Mutating an antibody Fv against a DUF4160 domain-containing protein

The target is a DUF4160 domain-containing protein from Pseudomonadota.

Target sequence: MVTTARFDDVRVVIYSNDHRPCHVHVMNWEHEAVFHLRCPEGPPQLRINYGFTYRRLKLLCALLTEDLAYQCQQWKEIHGDFD

Starting Fv: VH: QVQLKESGPGLVAPSQSLSITCTVSGLSLTSNGLNWVRQPPGKGLEWLGMIASDGRTTYNSTLKSRLSISKDNSKSQIFLKMNSLQTIDDARYYCVRFDDTDFIRTYWGQGTLVTVSA VL: QAVVTQESALTTSPGETVTLTCRSSTGAVIEYYDVNWVQEKPDHLFTGLIGATNNRQPGVPARFSGSLIGDKAALTITGAQTEDEAIYFCALYRRGVLVFGGGTKLTVL

Co-folded model of the target and the binder:
């Protein structure tokens, strides 16, 4: 796994064992969410939520949107293509 | 400075219930979850369960029917209750804070020894 | 009912590099877990070494590192010291559930 970013109490992770389409896991000890990045243009779209509030998910999506180019680059370095 | 201190009964009769309190200082229970772990004499570690900052609990599936974890945020205390104790439950019981996503720090209590005897 | 497997014992010498491993014996993919490494010294002195698979905890010597190697998590001690003689537990964490391995007794001669 590769930790590609840290936002306060969460980390953004790309697993080498995961398959397309391009996505990230956002997690802390208590919660997890999966966002489809929709590389290269975005916007990121929530796929799965395990325990984050709606307000937290909106914030996380906004942070991923700001970091989208880097996250897509990291996905491509690990998996070779977006889809 | 973070401190976790367990307080328990020491001796418990077979088939009775165990109650252990972990008193926490230096951490807020509204922003930190805690875990219960035990170590039988001469053996390895066994995770019992956790209580999250929002009060959600998870338990070791093999022990779930006998366990209850709760907390009192205002007293900074986490509680373990285990029913139907037998001698196989002899262990040192710990409260532990695993995994802080900011700086992955683990804090251990000193543990409290529990012996099940007639 | 996940079972986590570690070497029961390893022996090394001061200055040598030693690697302790940790895996799920049920075939679960180790990458999807947060792997924690914990050191036990006498008397019941527990020290967290590694969290989130590869994050060295504050105050832990730089000779300790965590990684994934194939289907295993690994704790590597680069340049082992005599004070590293201890029991080392790994724990696999996912979605609120934690499972310890049986522990590895490391002897440094």
């Amino acid at each position: 796994m590769v930790t590609t970013a840290r936002f306060d109490d969460v980390r953004v992770v790309i697993y080498s064992n995961d398959h397309r389409p391009c996505h990230v896991h956002v997690m802390n000890w208590e919660h997890e969410a999966v966002f489809h990045l929709r590389c290269p243009e975005g916007p990121p779209q929530l796929r799965i939520n395990y325990g984050f509030t709606y307000r937290r998910l909106k914030l996380l999506c906004a942070l991923l949107t700001e970091d989208l180019a880097y996250q897509c680059q990291q996905w491509k370095e690990i998996h070779g293509d977006f889809d | 400075q973070v401190q976790l201190k367990e307080s328990g009964p020491g001796l418990v009769a077979p088939s009775q219930s165990l109650s252990i309190t972990c008193t926490v200082s230096g951490l807020s229970l509204t922003s930190n979850g805690l875990n219960w772990v035990r170590q039988p004499p001469g053996k390895g570690l066994e995770w019992l369960g956790m209580i999250a900052s929002d009060g959600r609990t998870t338990y070791n599936s093999t022990l779930k029917s006998r366990l209850s974890i709760s907390k009192d945020n205002s007293k900074s205390q986490i509680f373990l209750k285990m029913n139907s104790l037998q001698t196989i439950d002899d262990a040192r019981y710990y409260c532990v804070r695993f995994d802080d996503t900011d700086f992955i720090r683990t804090y251990w209590g000193q543990g409290t020894l529990v012996t099940v005897s007639a | 009912q996940a079972v986590v497997t570690q070497e029961s014992a390893l022996t090394t010498s001061p200055g040598e590099t030693v690697t302790l491993t940790c895996r799920s014996s049920t075939g679960a993919v180790i990458e999807y877990y947060d792997v924690n490494w914990v050191q036990e010294k006498p008397d019941h002195l527990f020290t967290g070494l590694i969290g989130a698979t590869n994050n060295r905890q504050p105050g832990v010597p730089a000779r300790f590192s965590g990684s994934l190697i194939g289907d295993k998590a690994a704790l590597t001690i680069t340049g082992a010291q005599t004070e590293d003689e201890a029991i080392y537990f790994c724990a696999l964490y996912r979605r609120g559930v934690l499972v310890f391995g049986g522990g590895t007794k490391l002897t440094v001669l």

All structures and mutation effects here are computed predictions, not measurements.

Round 1 combines H:p.Asp102Gly, L:p.Tyr32His and L:p.Asp34Pro (H: and L: mark the heavy and light chains, numbered sequentially; target residues have no prefix). H:Asp102 has no consistent partner, but in CDR-L1, L:Tyr32 lies against Tyr15 and hydrogen-bonds to Asp18, while L:Asp34 forms a salt bridge with Arg11. Checked in silico, the variant looks like a large downgrade from the starting design, which remains the template. No reliable pose emerges. Proline cannot replace the salt bridge, though any of the mutations could contribute.

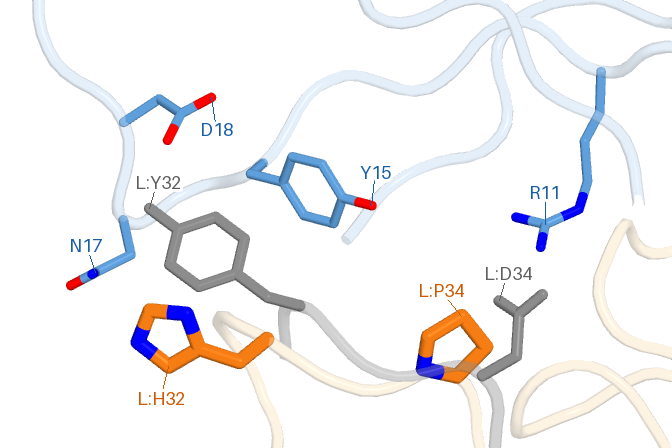
L:p.Tyr32His and L:p.Asp34Pro overlaid on the template's pose near Arg11, Tyr15 and Asp18, with old side chains gray, new ones orange and target residues blue. Here and below, any dashes link polar atoms that lie close in one sampled model; the text follows the consensus of the predictions, so the two can differ.

Round 2 changes the same light-chain residues with L:p.Tyr32Ile and L:p.Asp34Tyr, adding H:p.Ser53Arg in CDR-H2, where serine hydrogen-bonds to Glu30. This binder is predicted to underperform the template badly, and its placement is uncertain. Removing three polar side chains with established partners probably costs too much.

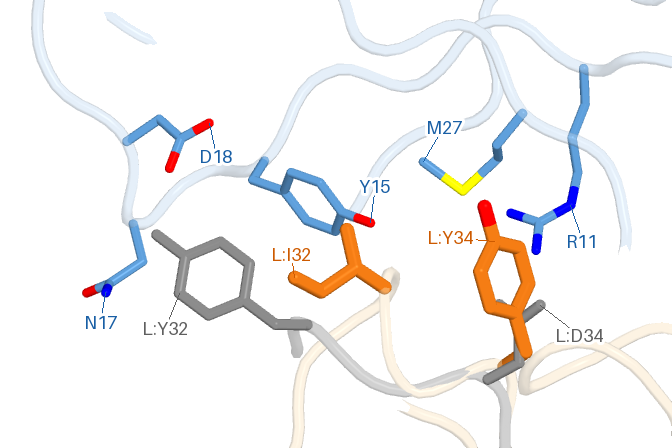
L:p.Tyr32Ile and L:p.Asp34Tyr overlaid on the template's pose near Arg11, Tyr15 and Asp18.

Round 3 pairs H:p.Phe98Ser with L:p.Thr53Val. The CDR-H3 phenylalanine rests against Trp29, and the CDR-L2 threonine grazes Met1. In predicted binding, the advantage goes to the template. The variant has no dependable pose, perhaps because serine offers the tryptophan little nonpolar surface.

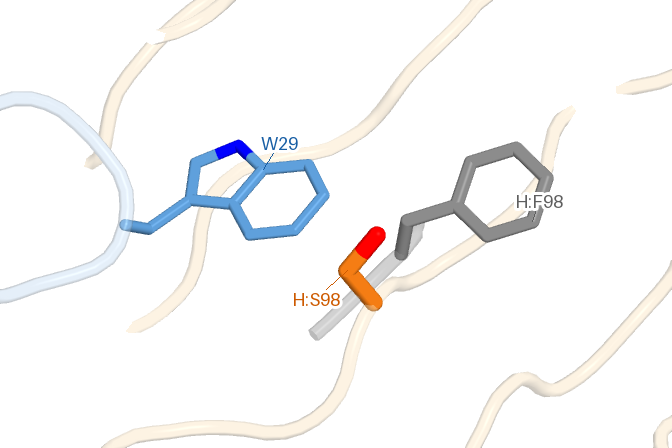
H:p.Phe98Ser beside Trp29.

Round 4 introduces H:p.Asp99Thr, where aspartate just reaches Trp29, and L:p.Tyr32Trp, again replacing the partner of Tyr15 and Asp18. Predicted binding deteriorates sharply, with no trustworthy pose. Tryptophan is aromatic but lacks tyrosine's hydroxyl, which may matter to Asp18. However, none of these rounds changes L:Tyr32 alone.

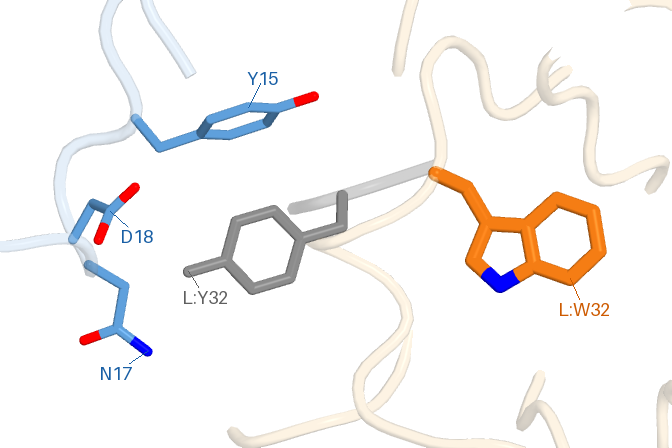
L:p.Tyr32Trp beside Tyr15, Asn17 and Asp18.

Round 5 combines H:p.Phe98Leu, L:p.Asn36Tyr and L:p.Ala52Leu. H:Phe98 contacts Trp29, L:Asn36 only brushes it, and L:Ala52 skims Met1 and Arg11. In silico this looks like an upgrade, and it becomes the template. H:Leu98 keeps the tryptophan contact, L:Tyr36 now packs there too, and L:Leu52 lightly touches Arg6 and Arg11. Fuller enclosure of Trp29 is a plausible reason, although the individual effects are not separated.

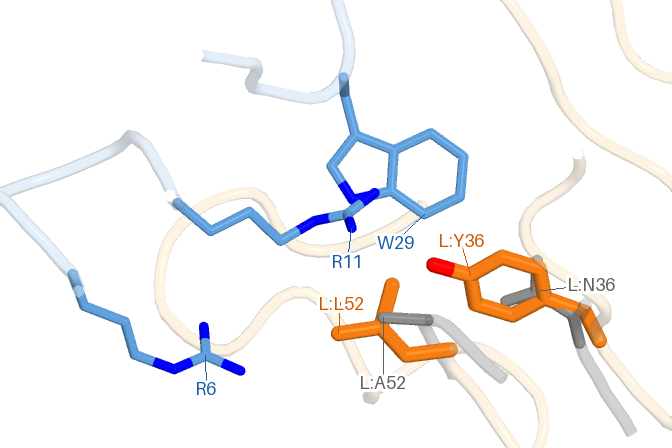
L:p.Ala52Leu and L:p.Asn36Tyr with Arg6, Arg11 and Trp29.

Round 6 tests H:p.Ala52Phe alone, at a CDR-H2 alanine that sits against Glu30. The binder is predicted to outbind the template and replaces it. Phenylalanine has the same partner, and its ring probably covers more of the glutamate's nonpolar stem. Even a charged residue offers a surface for packing.

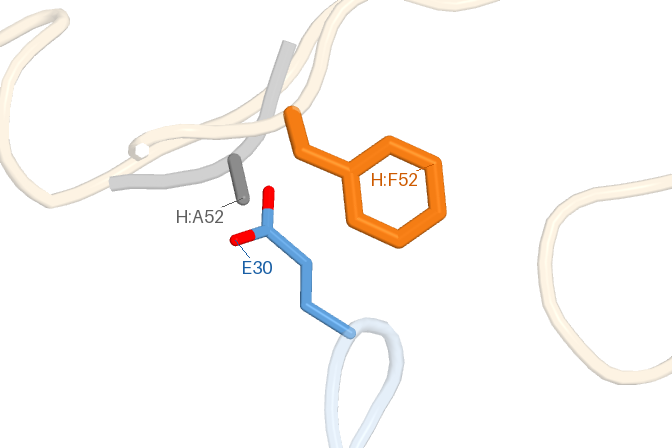
H:p.Ala52Phe beside Glu30.

Round 7 exchanges that ring on Glu30 for an amide with H:p.Phe52Asn. The predicted advantage lies heavily with the template. Asparagine finds no lasting contact and the pose shifts, costing the hydrogen bond from the H:Gly33 backbone to Glu30 and the contacts of L:Tyr32 with Asn17. Nonpolar packing here appears to help position both chains.

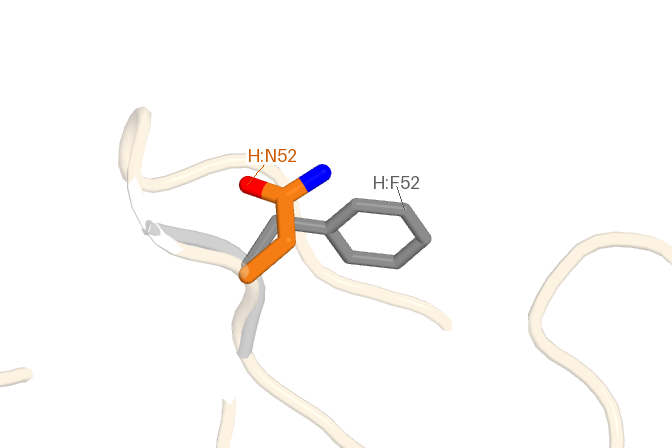
H:p.Phe52Asn, with the earlier binder overlaid on the variant's pose.

Round 8 makes L:p.Glu31Tyr in CDR-L1. The glutamate hydrogen-bonds to the backbones of Met1, Ser16 and Asn17 and to the latter two side chains, while lying against Tyr15. Predicted binding deteriorates greatly, and the variant cannot be placed with confidence. A carboxylate can accept several hydrogen bonds at once, an arrangement that a bulky phenol is unlikely to reproduce.

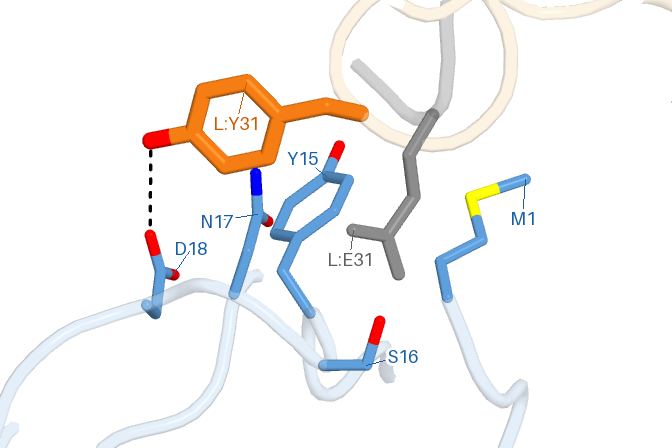
L:p.Glu31Tyr among Met1, Tyr15, Ser16 and Asn17.

Round 9 combines the reversion H:p.Leu98Phe with L:p.Val29Ala. The leucine lies against Trp29, and the valine grazes Asn17. In silico the pair looks like an upgrade, and both mutations enter the template. The new residues keep the same partners, so the contacts leave the gain unexplained. Phenylalanine may fit the indole better, but the alanine could also be responsible.

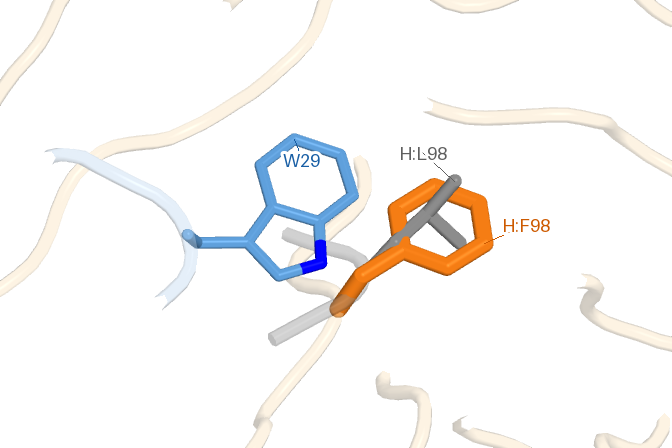
H:p.Leu98Phe beside Trp29.

Round 10 introduces H:p.Phe52Lys, H:p.Asp54Tyr and L:p.Leu52Thr. H:Phe52 covers Glu30, H:Asp54 just reaches it, and L:Leu52 lies against Arg11. The binder is predicted to underperform the template. Lysine still contacts Glu30 and hydrogen-bonds to the Trp29 backbone, tyrosine brushes Glu30 and His31, and threonine stays on Arg11. H:Asp102 gains a salt bridge with Arg6, but H:Gly33 and H:Arg56 lose their hydrogen bonds to Glu30. Disturbing that network may outweigh the additions.

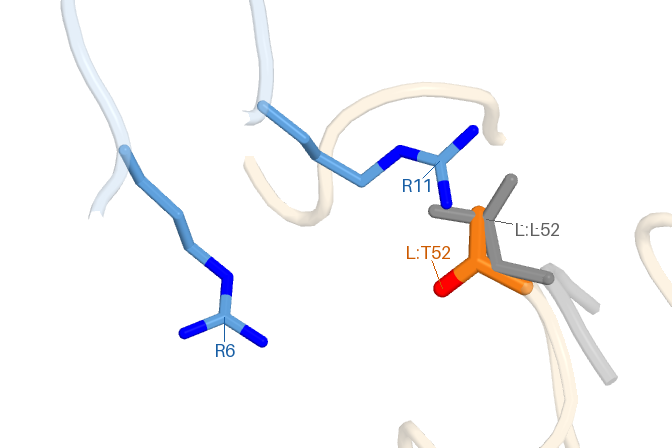
L:p.Leu52Thr near Arg6 and Arg11.

Round 11 pairs H:p.Asn32Asp, at the edge of Glu30, with L:p.Arg95Leu in CDR-L3, where arginine forms a salt bridge with Glu32 and leans on Tyr50. The predicted advantage goes to the template. Leucine preserves only the Tyr50 contact, and H:Asp100 loses contacts with Asn28 and Trp29, although H:Asp102 pairs with Arg6. The missing Glu32 bridge is a likely cost, and placing aspartate near Glu30 may add repulsion.

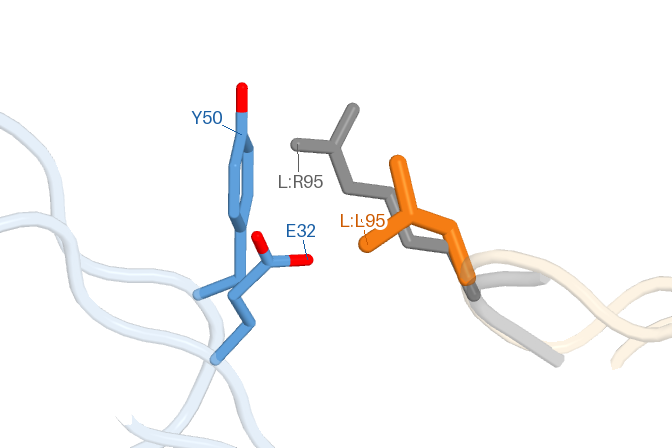
L:p.Arg95Leu with Glu32 and Tyr50.

Round 12 tests H:p.Asp99Ser, at a CDR-H3 residue that now has no consistent target contact. Predicted binding improves, and the variant becomes the template. Serine only grazes Trp29, but H:Thr101 gains packing against Asp9 and Val10, and H:Asp102 against Asp9, while L:Leu52 eases away from Arg11. The benefit seems indirect: a small, neutral residue may let this acidic loop settle closer to the target.

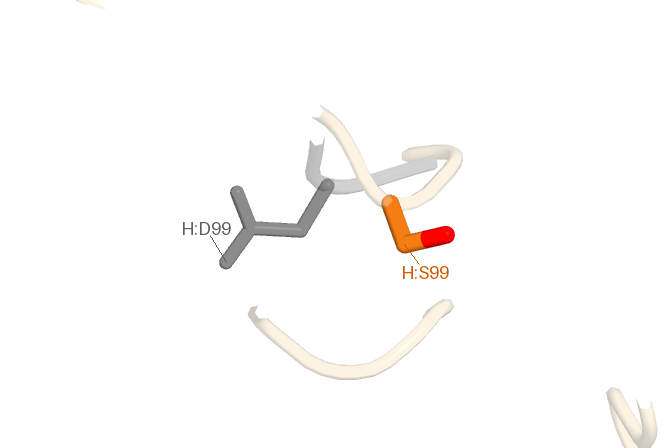
H:p.Asp99Ser in the binder.

Round 13 combines H:p.Gly33Tyr with L:p.Arg95Gly. The CDR-H1 glycine hydrogen-bonds to Glu30 through its backbone, and the arginine engages Glu32 and Tyr50. In silico this looks like a downgrade, so the template stays. Tyrosine packs against Trp29 and Glu30 but loses the hydrogen bond, and the new glycine holds no contact. The added packing apparently cannot repay these losses.

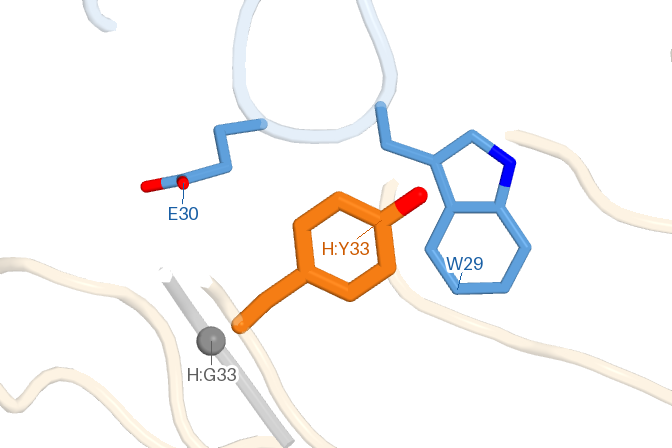
H:p.Gly33Tyr beside Trp29 and Glu30.

Round 14 restores two starting residues with L:p.Tyr36Asn and L:p.Leu52Ala. The tyrosine both packs against and hydrogen-bonds to Trp29, while the leucine brushes Arg11. The binder is predicted to fall far short of the template. Asparagine still touches Trp29, without the hydrogen bond, and alanine contacts Arg11. Despite new contacts elsewhere, including a salt bridge from H:Asp100 to Arg11, H:Asn35 leaves Trp29 and H:Thr101 leaves Asp9 and Val10. The result supports this pair from round 5, with tyrosine the likelier contributor.

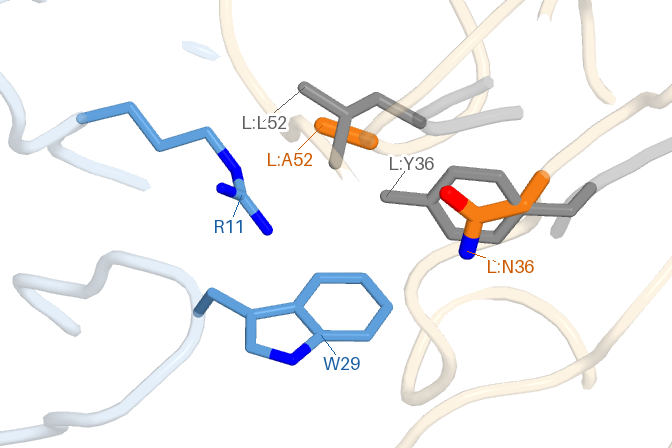
L:p.Tyr36Asn and L:p.Leu52Ala with Trp29 and Arg11.

Round 15 makes H:p.Met50Trp at a CDR-H2 methionine that rests on Trp29. Predicted binding is roughly a tie, and the template is kept. The new ring touches both Trp29 and Glu30, and L:Leu98 also reaches Trp29, but L:Arg94 loses its bonds to Tyr15 and Glu32. Gains and losses seem to cancel.

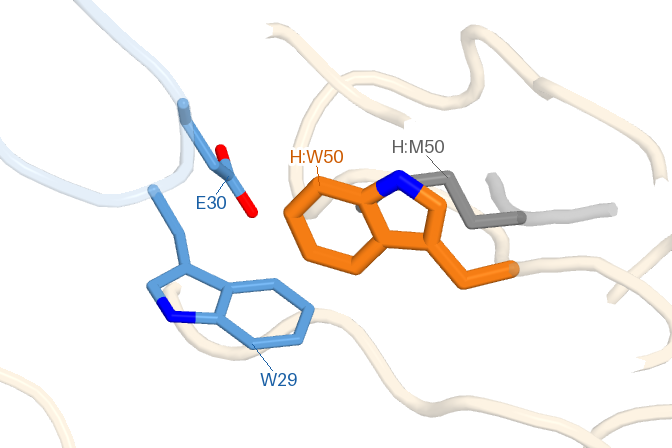
H:p.Met50Trp beside Trp29 and Glu30.

The best design is the template from round 12, which has a confidently modelled interface and is predicted to bind far better than the start. It carries H:p.Ala52Phe, H:p.Asp99Ser, L:p.Val29Ala, L:p.Asn36Tyr and L:p.Ala52Leu.

Final Fv: VH: QVQLKESGPGLVAPSQSLSITCTVSGLSLTSNGLNWVRQPPGKGLEWLGMIFSDGRTTYNSTLKSRLSISKDNSKSQIFLKMNSLQTIDDARYYCVRFSDTDFIRTYWGQGTLVTVSA VL: QAVVTQESALTTSPGETVTLTCRSSTGAAIEYYDVYWVQEKPDHLFTGLIGLTNNRQPGVPARFSGSLIGDKAALTITGAQTEDEAIYFCALYRRGVLVFGGGTKLTVL

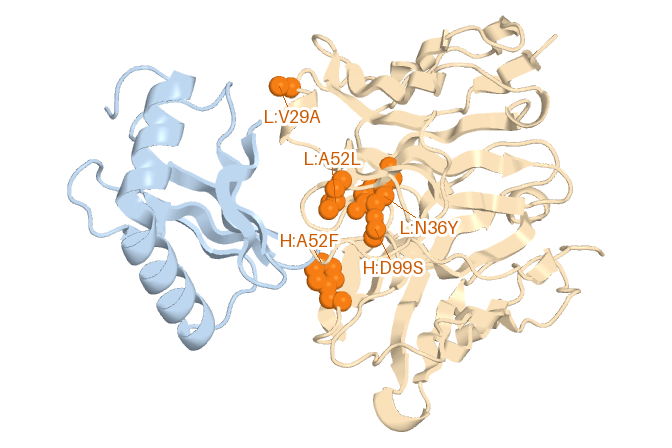
The final complex, with the target pale blue, the binder pale orange and side chains that differ from the start as orange spheres.

Against this target, the predictions favor enclosing Trp29 with aromatic and nonpolar side chains: H:Phe98, H:Met50, L:Tyr36 and L:Tyr93. Neighbouring Glu30 is best served by a ring at H:52 and hydrogen bonds from H:Gly33, H:Ser53 and H:Arg56. The loop from Tyr15 to Asp18 suits the carboxylate of L:Glu31 and the phenol of L:Tyr32. The favored designs also keep opposite charges paired, with L:Asp34 on Arg11 and L:Arg94 and L:Arg95 on Glu32, and do better with small, neutral serine than aspartate at H:99. The predictions argue against polar replacements at H:52, against stripping back the side chains around Trp29, and against adding bulk at the expense of established hydrogen bonds or salt bridges.